# Side-chain substitutions in a minibinder against an Ada domain-containing protein

The target is an Ada DNA repair metal-binding domain-containing protein from Actinomycetes, possibly only one domain of it: MSRTALKTLRAPTPTISGAAAVGTKLTAKPGTWTSGTARSYRWYADGKAISGATRSTFTPSTAQQGKRITVQVTGKRSGYSTVTRTSKATLKVARSSTPKITGSATAGKTLSASVGTWTSSTSFSYQWRANGTSIKGATSRTYKVASAHTGKRISVVVTGRKSGHTTLTRTSASTATVQKAAPAKRPTSVKHTSSSWNCPKDYPIKGNASSRIYHMPSGQYYDRTNPEYCFATESAARSAGYRASQR

The starting design is a 94-residue minibinder: MSNKEIIKKAKSENGGLRDAYIQFLEKEIKEKKEDMKGLKAQLKETQKKLAKLKGDKDSDEAQTLKITAKALKNYIKTEKAELKKLEAEKKKAS

Structure prediction before any mutation:
């Protein structure tokens, strides 16, 4: 009576390479099996077979979000017992989206990171960058644009993590070129402290505080007024309680 | 039911609660150990990708990988500390 005992395949435990994330390809690494072994694959999410997922690679969709991925490798060879091996599970499949920056790319203005759709209850960390270089200490969801970055483009790198899940990092598009700050609002008046009777060029209207009369440069008494205040505009003088000289 | 029987039942239920708590901790420890292995694997693969870009170390991709690796290292450190607390809690409950 002939014995038909089947031989034993060398059949290592497979591994999975790639981050378990929506849209990221996972690759089965079957290891070294007995030469001539035909191998087939099947992917699982939380122990349930994923329909149609029978290639050596698999890209999770949102249907696998929050689930752990495994792969089975089945080896067959004539004269050998068929062997099936299952990988260890991945971290839970995480979801991310490309973050966006809101706000004006202007020195002195504050930008905000909008993270979009990620795994529910994801914890975020941030790193702001100027022309692709990390801005030291700029790790809040918001960033007040430093004037030193005028002429540069700002981006933000967002890292999302959640217990049991793959950690994901996404980078925003760069902003428009940072514009310099608008000029600071100038005072509308200045106190006159010069020994000359001249007002500064930008504050040409002379104010006599005792009379509460202001004098335009075109006025008859302008050169003969030693001002106590100098105003940028007639409106500023009137708001300060001065009235126009009749001459 | 006698007072003696009531007391015996309460003691049995307290022992059952302690055992259930220990089983909960064992499960949490096992899951955290496996998750840390996953995080370490993710870090190793991130570092491998970064090494392949060493001729272009200032690219957006390389800088993003550096940030990812730093985040993973910090997260693994935090998770290791939490695992240590879980192991101490299980020892205390045992």
């Amino acid at each position: 009576m002939s014995r038909t005992a089947l031989k034993t395949l060398r059949a290592p435990t497979p591994t999975i390479s790639g981050a378990a994330a929506v849209g990221t390809k996972l690759t089965a690494k079957p290891g070294t099996w007995t030469s001539g072994t035909a191998r087939s694959y099947r992917w699982y999410a939380d122990g349930k077979a994923i329909s149609g997922a029978t290639r050596s690679t698999f890209t999770p969709s949102t249907a696998q979000q929050g689930k752990r991925i495994t792969v089975q490798v089945t080896g067959k060879r004539s004269g050998y017992s068929t062997v099936t091996r299952t990988s260890k599970a991945t971290l839970k499949v995480a979801r991310s989206s490309t973050p966006k920056i809101t706000g004006s790319a202007t020195a002195g203005k504050t930008l905000s990171a909008s993270v979009g759709t990620w795994t529910s209850s994801t914890s975020f960390s941030y790193q702001w960058r100027a022309n692709g270089t990390s801005i030291k200490g700029a790790t809040s969801r918001t960033y007040k644009v430093a004037s030193a970055h005028t002429g540069k483009r700002i981006s933000v790198v967002v890292t999302g993590r959640k217990s049991g899940h793959t950690t994901l990092t996404r980078t925003s598009a760069s902003t428009a070129t940072v514009q310099k700050a608008a000029p600071a609002k100038r005072p509308t008046s200045v106190k006159h402290t010069s020994s000359s009777w001249n007002c500064p060029k930008d504050y040409p209207i002379k104010g006599n505080a005792s009379s509460r009369i202001y004098h335009m440069p075109s006025g008859q008494y302008y050169d003969r007024t030693n001002p106590e205040y100098c105003f940028a505009t007639e409106s500023a003088a009137r708001s300060a309680g001065y009235r126009a000289s009749q001459r | 039911m006698s007072n003696k029987e009531i007391i015996k039942k309460a003691k049995s239920e307290n022992g059952g609660l302690r055992d259930a708590y220990i089983q909960f901790l064992e499960k949490e420890i096992k899951e955290k150990k496996e998750d840390m292995k996953g995080l370490k694997a993710q870090l190793k693969e991130t570092q491998k990708k970064l090494a392949k870009l060493k001729g272009d170390k200032d690219s957006d991709e390389a800088q993003t990988l550096k940030i990812t690796a730093k985040a993973l290292k910090n997260y693994i450190k935090t998770e290791k500390a939490e695992l240590k607390k879980l192991e101490a809690e299980k020892k205390k409950a045992s």

The site is a sheet surface with adjoining loops. The binder's helix 3 lies across target strand residues Q127, V157, T159, R161 and T169, while helix 2 meets the loops carrying target L91 and T167. All structures and effects described here are computed, not measured. Each round alters the baseline, meaning the best design so far.

Round 1. D60→E lengthens a helix 3 residue that only grazes target R129 and G132. The variant is predicted to associate with the target more readily than the starting design. E60 rests against target G132, so the extra methylene probably helps by providing reach while keeping the charge. The variant becomes the baseline.

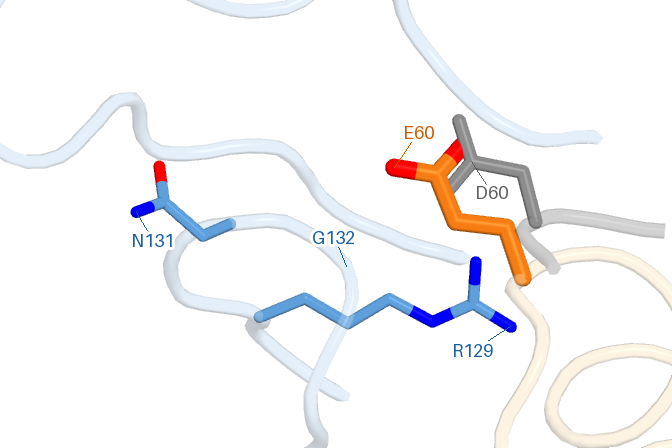
D60→E beside target R129, N131 and G132, with the old side chain gray, the new one orange and target residues blue. Only one of the repeated predictions is pictured each time, with dashes for its possible hydrogen bonds; some don't hold up in repeat predictions, and the text doesn't count them.

Round 2. E31→P + E60→Q + A71→L alters a helix 2 position with no steady contact and the helix 3 residues touching target G132 and T159. Predicted binding is greatly diminished. Q60 adds a backbone hydrogen bond with target R129, L71 reaches target S125, and binder E79 pairs with target R161, but binder Y75 loses its hydrogen bonds to the backbone of target K162 and S163. Helix distortion by proline or crowding by leucine could be responsible. The baseline stands.

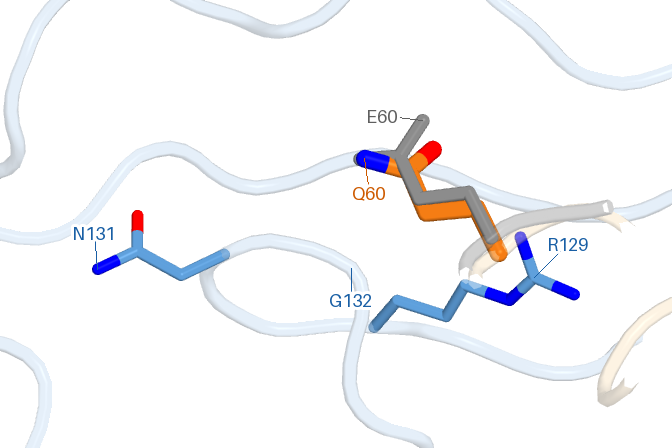
E60→Q with target R129, N131 and G132.

Round 3. Q42→E puts a charge on a helix 2 residue that hydrogen-bonds to the backbone of target T167. The modelled interaction suffers severely, and no reliable bound arrangement emerges. Glutamate lacks the amide's hydrogen-bond donor and is costlier to shield from water, which may matter in this design's setting. Q42 stays.

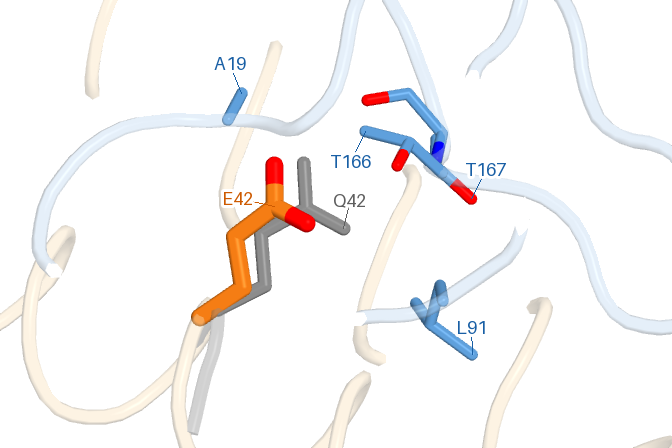
Q42→E, overlaid on the baseline pose, near target L91, T166 and T167.

Round 4. E45→Q + E60→Q + L72→Q places glutamine at a helix 2 contact with target S17 and G18 and at the helix 3 contacts with target G132 and T167. The expected result is poorer binding. Q45 keeps the hydrogen bond to target G18 but leaves S17, while Q60 and Q72 keep their partners. Removing acids near a basic target, or making position 72 polar, may outweigh the relief of a like-charge approach between binder K37 and target K88. None is kept.

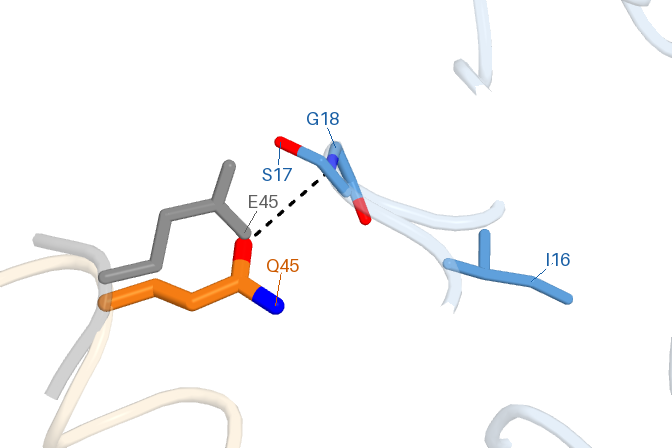
E45→Q with target I16, S17 and G18.

Round 5. L39→M + I67→L + A71→R changes the helix 2 residue against target L91 and the helix 3 residues against target Q127, V157 and T159. Predicted affinity declines steeply from the baseline. The binder finds no dependable placement. A long cation replacing alanine near target R161 is a plausible cause, though the other substitutions may contribute. All are discarded.

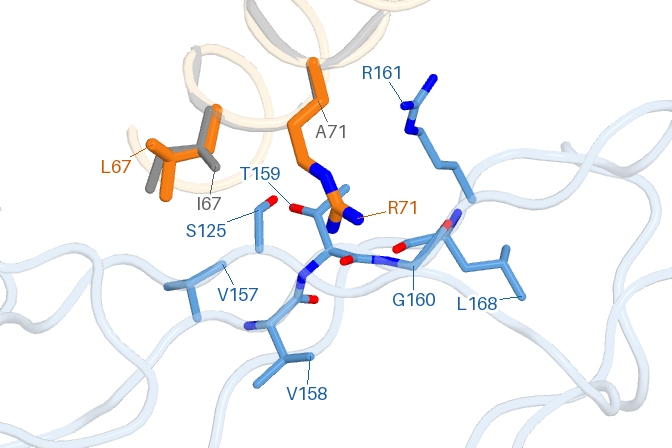
I67→L and A71→R, overlaid on the baseline pose, near target S125, V157, T159 and R161.

Round 6. E31→D + Y75→N shortens a noncontacting helix 2 acid and removes the helix 3 ring that lies on target R161 and hydrogen-bonds to the backbone of target K162 and S163. In the prediction, the variant performs on par with the baseline. N75 still touches target R161 and hydrogen-bonds to it and T167, while binder E60 forms a salt bridge with target R129. These contacts may compensate for those of the tyrosine. The baseline is unchanged.

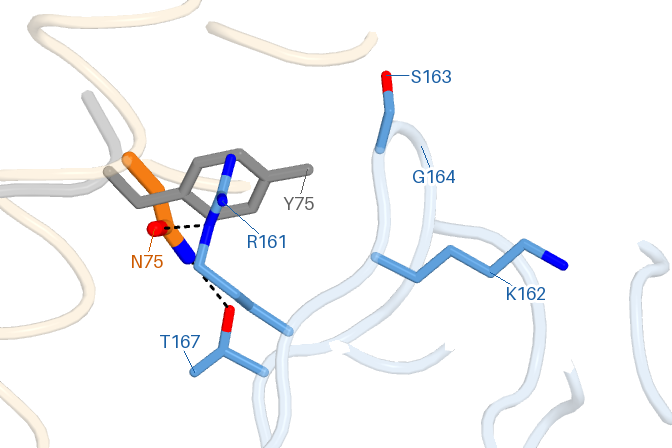
Y75→N with target R161, K162, S163 and T167.

Round 7. A71→V + L72→H + T78→P alters helix 3 where it touches target T159 and T167 and brushes R161. The variant is expected to associate far less readily than the baseline, and its position on the target becomes uncertain. Proline may break the helix, valine adds bulk, and histidine makes a hydrophobic contact more polar, but their effects cannot be separated. The set is dropped.

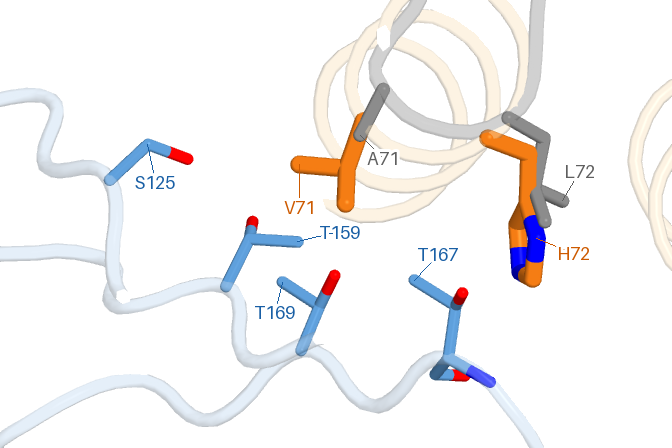
A71→V and L72→H, overlaid on the baseline pose, near target S125, T159, T167 and T169.

Round 8. I67→K replaces the helix 3 side chain seated on target Q127 and V157. Modelled binding is sharply diminished, with no convincing complex. The likely difficulty is a positive charge pressed against valine and close to target R129. Isoleucine is retained.

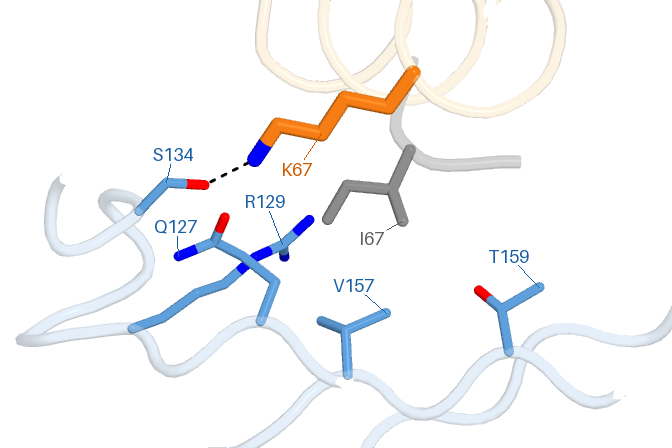
I67→K with target Q127, R129 and V157.

Round 9. L39→K + E45→P changes the helix 2 residues that meet target L91 and target S17 and G18. The predicted interaction suffers heavily, leaving no well-defined pose. Lysine brings charge to a hydrophobic contact, and proline removes a backbone hydrogen bond within the helix, so either could be at fault. Neither is carried forward.

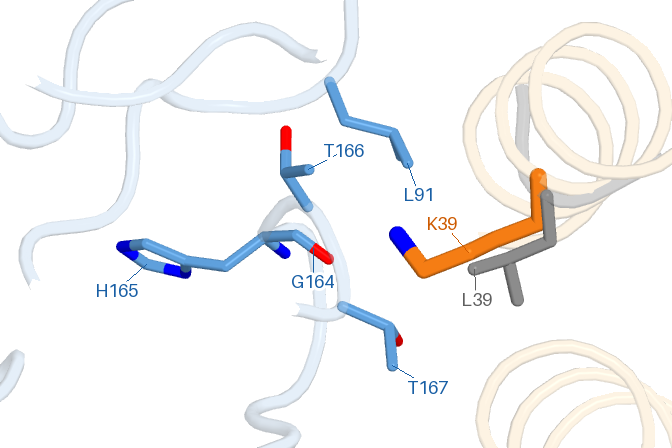
L39→K, overlaid on the baseline pose, near target L91, H165 and T167.

Round 10. T68→Y enlarges the helix 3 residue that hydrogen-bonds to target T169. The computed result is much poorer binding, without a trustworthy docked structure. Tyrosine also carries a hydroxyl, but at the far end of a ring that probably cannot fit where threonine meets the strand. T68 remains.

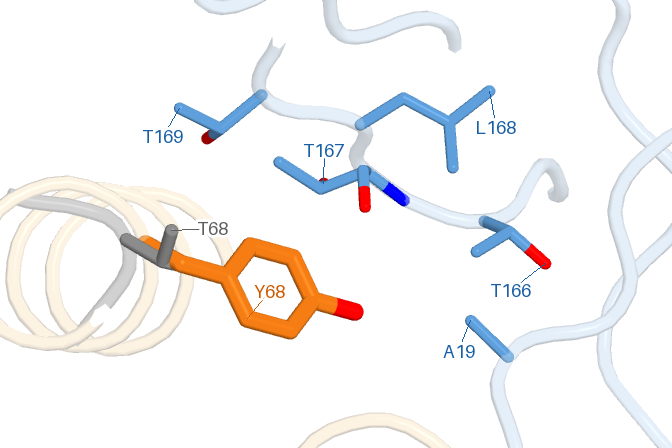
T68→Y, overlaid on the baseline pose, near target T167, L168 and T169.

Round 11. D35→S + Y75→F removes a helix 2 acid that pairs with target R68 and touches L91, along with the helix 3 hydroxyl beside the backbone of target K162 and S163. Predicted affinity improves over the baseline. S35 hydrogen-bonds to the backbone of target G164, and F75 lies against target R161 and K162. Binder E34 takes over the salt bridge to target R68, binder E60 pairs with target R129, and binder K32 hydrogen-bonds to target S163. The gain may reflect this wider rearrangement and cannot be assigned to either substitution. Both enter the baseline.

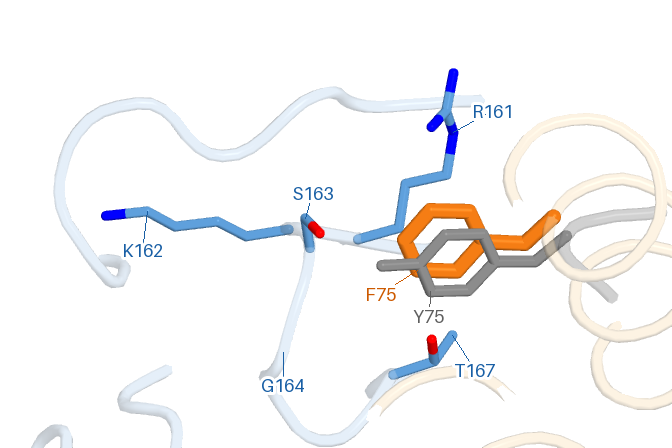
Y75→F with target R161, K162, S163 and G164.

Round 12. I67→M puts an unbranched side chain at the helix 3 contact with target Q127 and V157. The variant is modelled to perform about as well as the baseline. M67 keeps those partners, while binder T64 gains contact with target T169 and binder A71 loses target T159. Set beside lysine in round 8, this suggests that nonpolar character matters more here than exact shape. The baseline keeps I67.

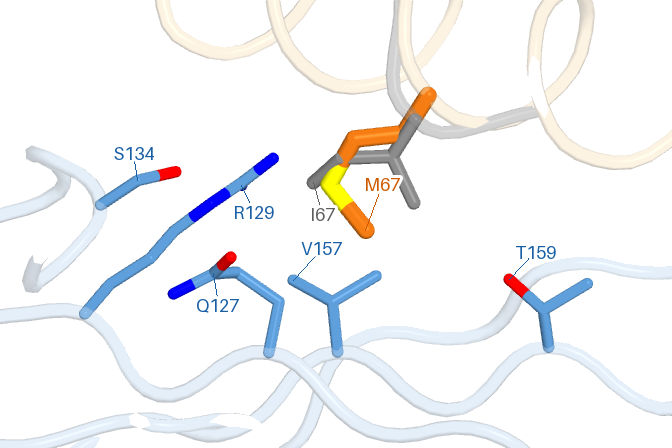
I67→M with target Q127, V157 and T159.

Round 13. G38→D + T64→I + L72→I changes a helix 2 glycine just within reach of target L91 and the helix 3 residues that hydrogen-bond to target R129 and touch T167. The variant is predicted to associate more readily than the baseline. The binder shifts, setting D38 against target L91, I64 on target V157 and T169, and I72 on target T167. Binder S35 trades target G164 for R161, and binder Q42 adds contact with target L91 and a further hydrogen bond to T167. The links from binder K32 and E34 disappear. Fuller nonpolar coverage of the sheet may explain the gain, although no substitution is tested alone. All three are carried forward.

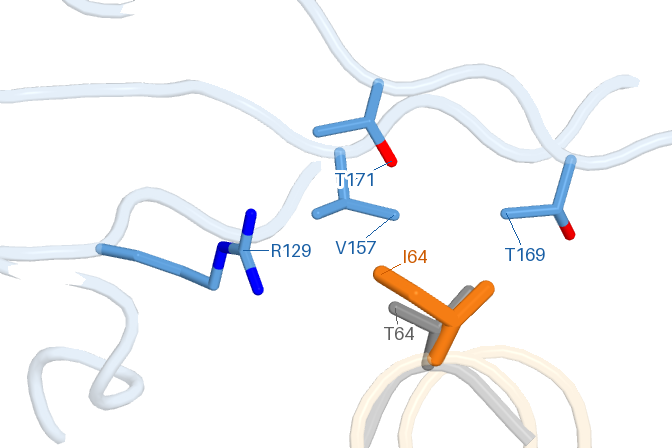
T64→I with target R129, V157, T169 and T171.

Round 14. K27→A + E34→D + K48→A alters helix 2 positions that have no lasting contact with the target. Predicted binding is preserved. The new residues also stay clear, which probably explains their neutrality, and a hydrogen bond from binder E31 to target S163 brings no evident benefit. The baseline stands.

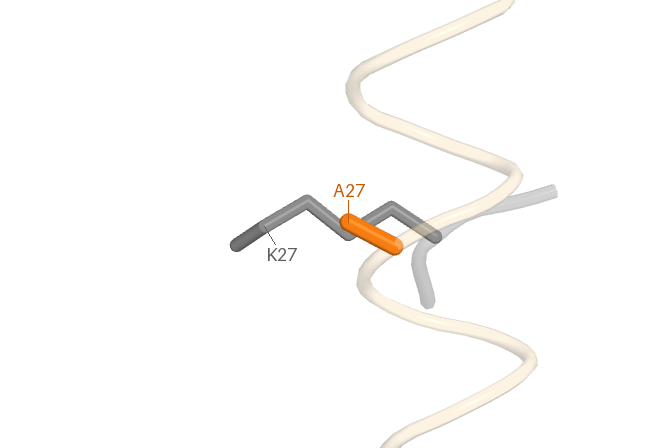
K27→A, with no target residue close enough to be drawn.

Round 15. Q42→E + Q47→N changes, in helix 2, the residue now touching target L91 and hydrogen-bonding to T167, and another that makes no steady contact. The modelled interaction is essentially unaffected. E42 keeps the glutamine's contacts and N47 stays clear, while binder L39 gains target R161 and binder I72 loses T167. The contrast with round 3 suggests that tolerance of glutamate depends on the surrounding interface, though the contacts do not show why. Neither substitution is adopted.

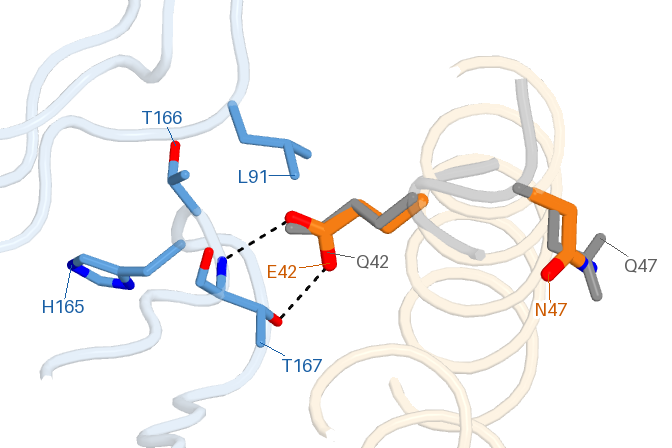
Q42→E and Q47→N with target L91, H165, T166 and T167.

The best design overall is that of round 13, which carries D35→S + G38→D + D60→E + T64→I + L72→I + Y75→F and is predicted to bind far better than the start, with a confidently modelled interface: MSNKEIIKKAKSENGGLRDAYIQFLEKEIKEKKESMKDLKAQLKETQKKLAKLKGDKDSEEAQILKITAKAIKNFIKTEKAELKKLEAEKKKAS

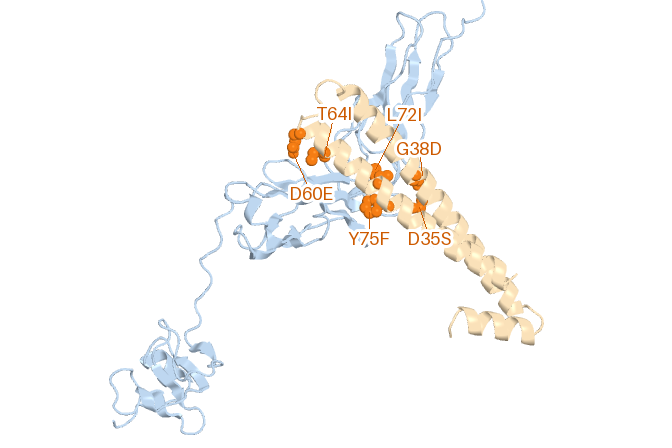
The final complex, with the target pale blue, the binder pale orange and side chains that differ from the start as orange spheres.

The predictions favor a binder that covers the target's sheet with a largely nonpolar face of helix 3. Binder I64 and I67 cover target V157, with methionine also acceptable at 67, and I72 meets target T167. Binder F75 spreads over target S123, F124, S125, T159 and R161, although asparagine is tolerated there in an earlier baseline. Small residues belong between them: T68 to hydrogen-bond with target T169, and probably A71 against target T159, since every variant enlarging it fares badly, albeit with other substitutions present.

At the ends of this face, binder E60 and E79 supply acids for target R129 and R161. On helix 2, binder S35 hydrogen-bonds to target R161, D38 rests on target L91, and Q42 is the safer choice for hydrogen bonding to target T167. The predictions argue against lysine at 67 and a large ring at 68 and, less directly, against positive charge at 39 or 71, polar residues at 72 and proline within either helix.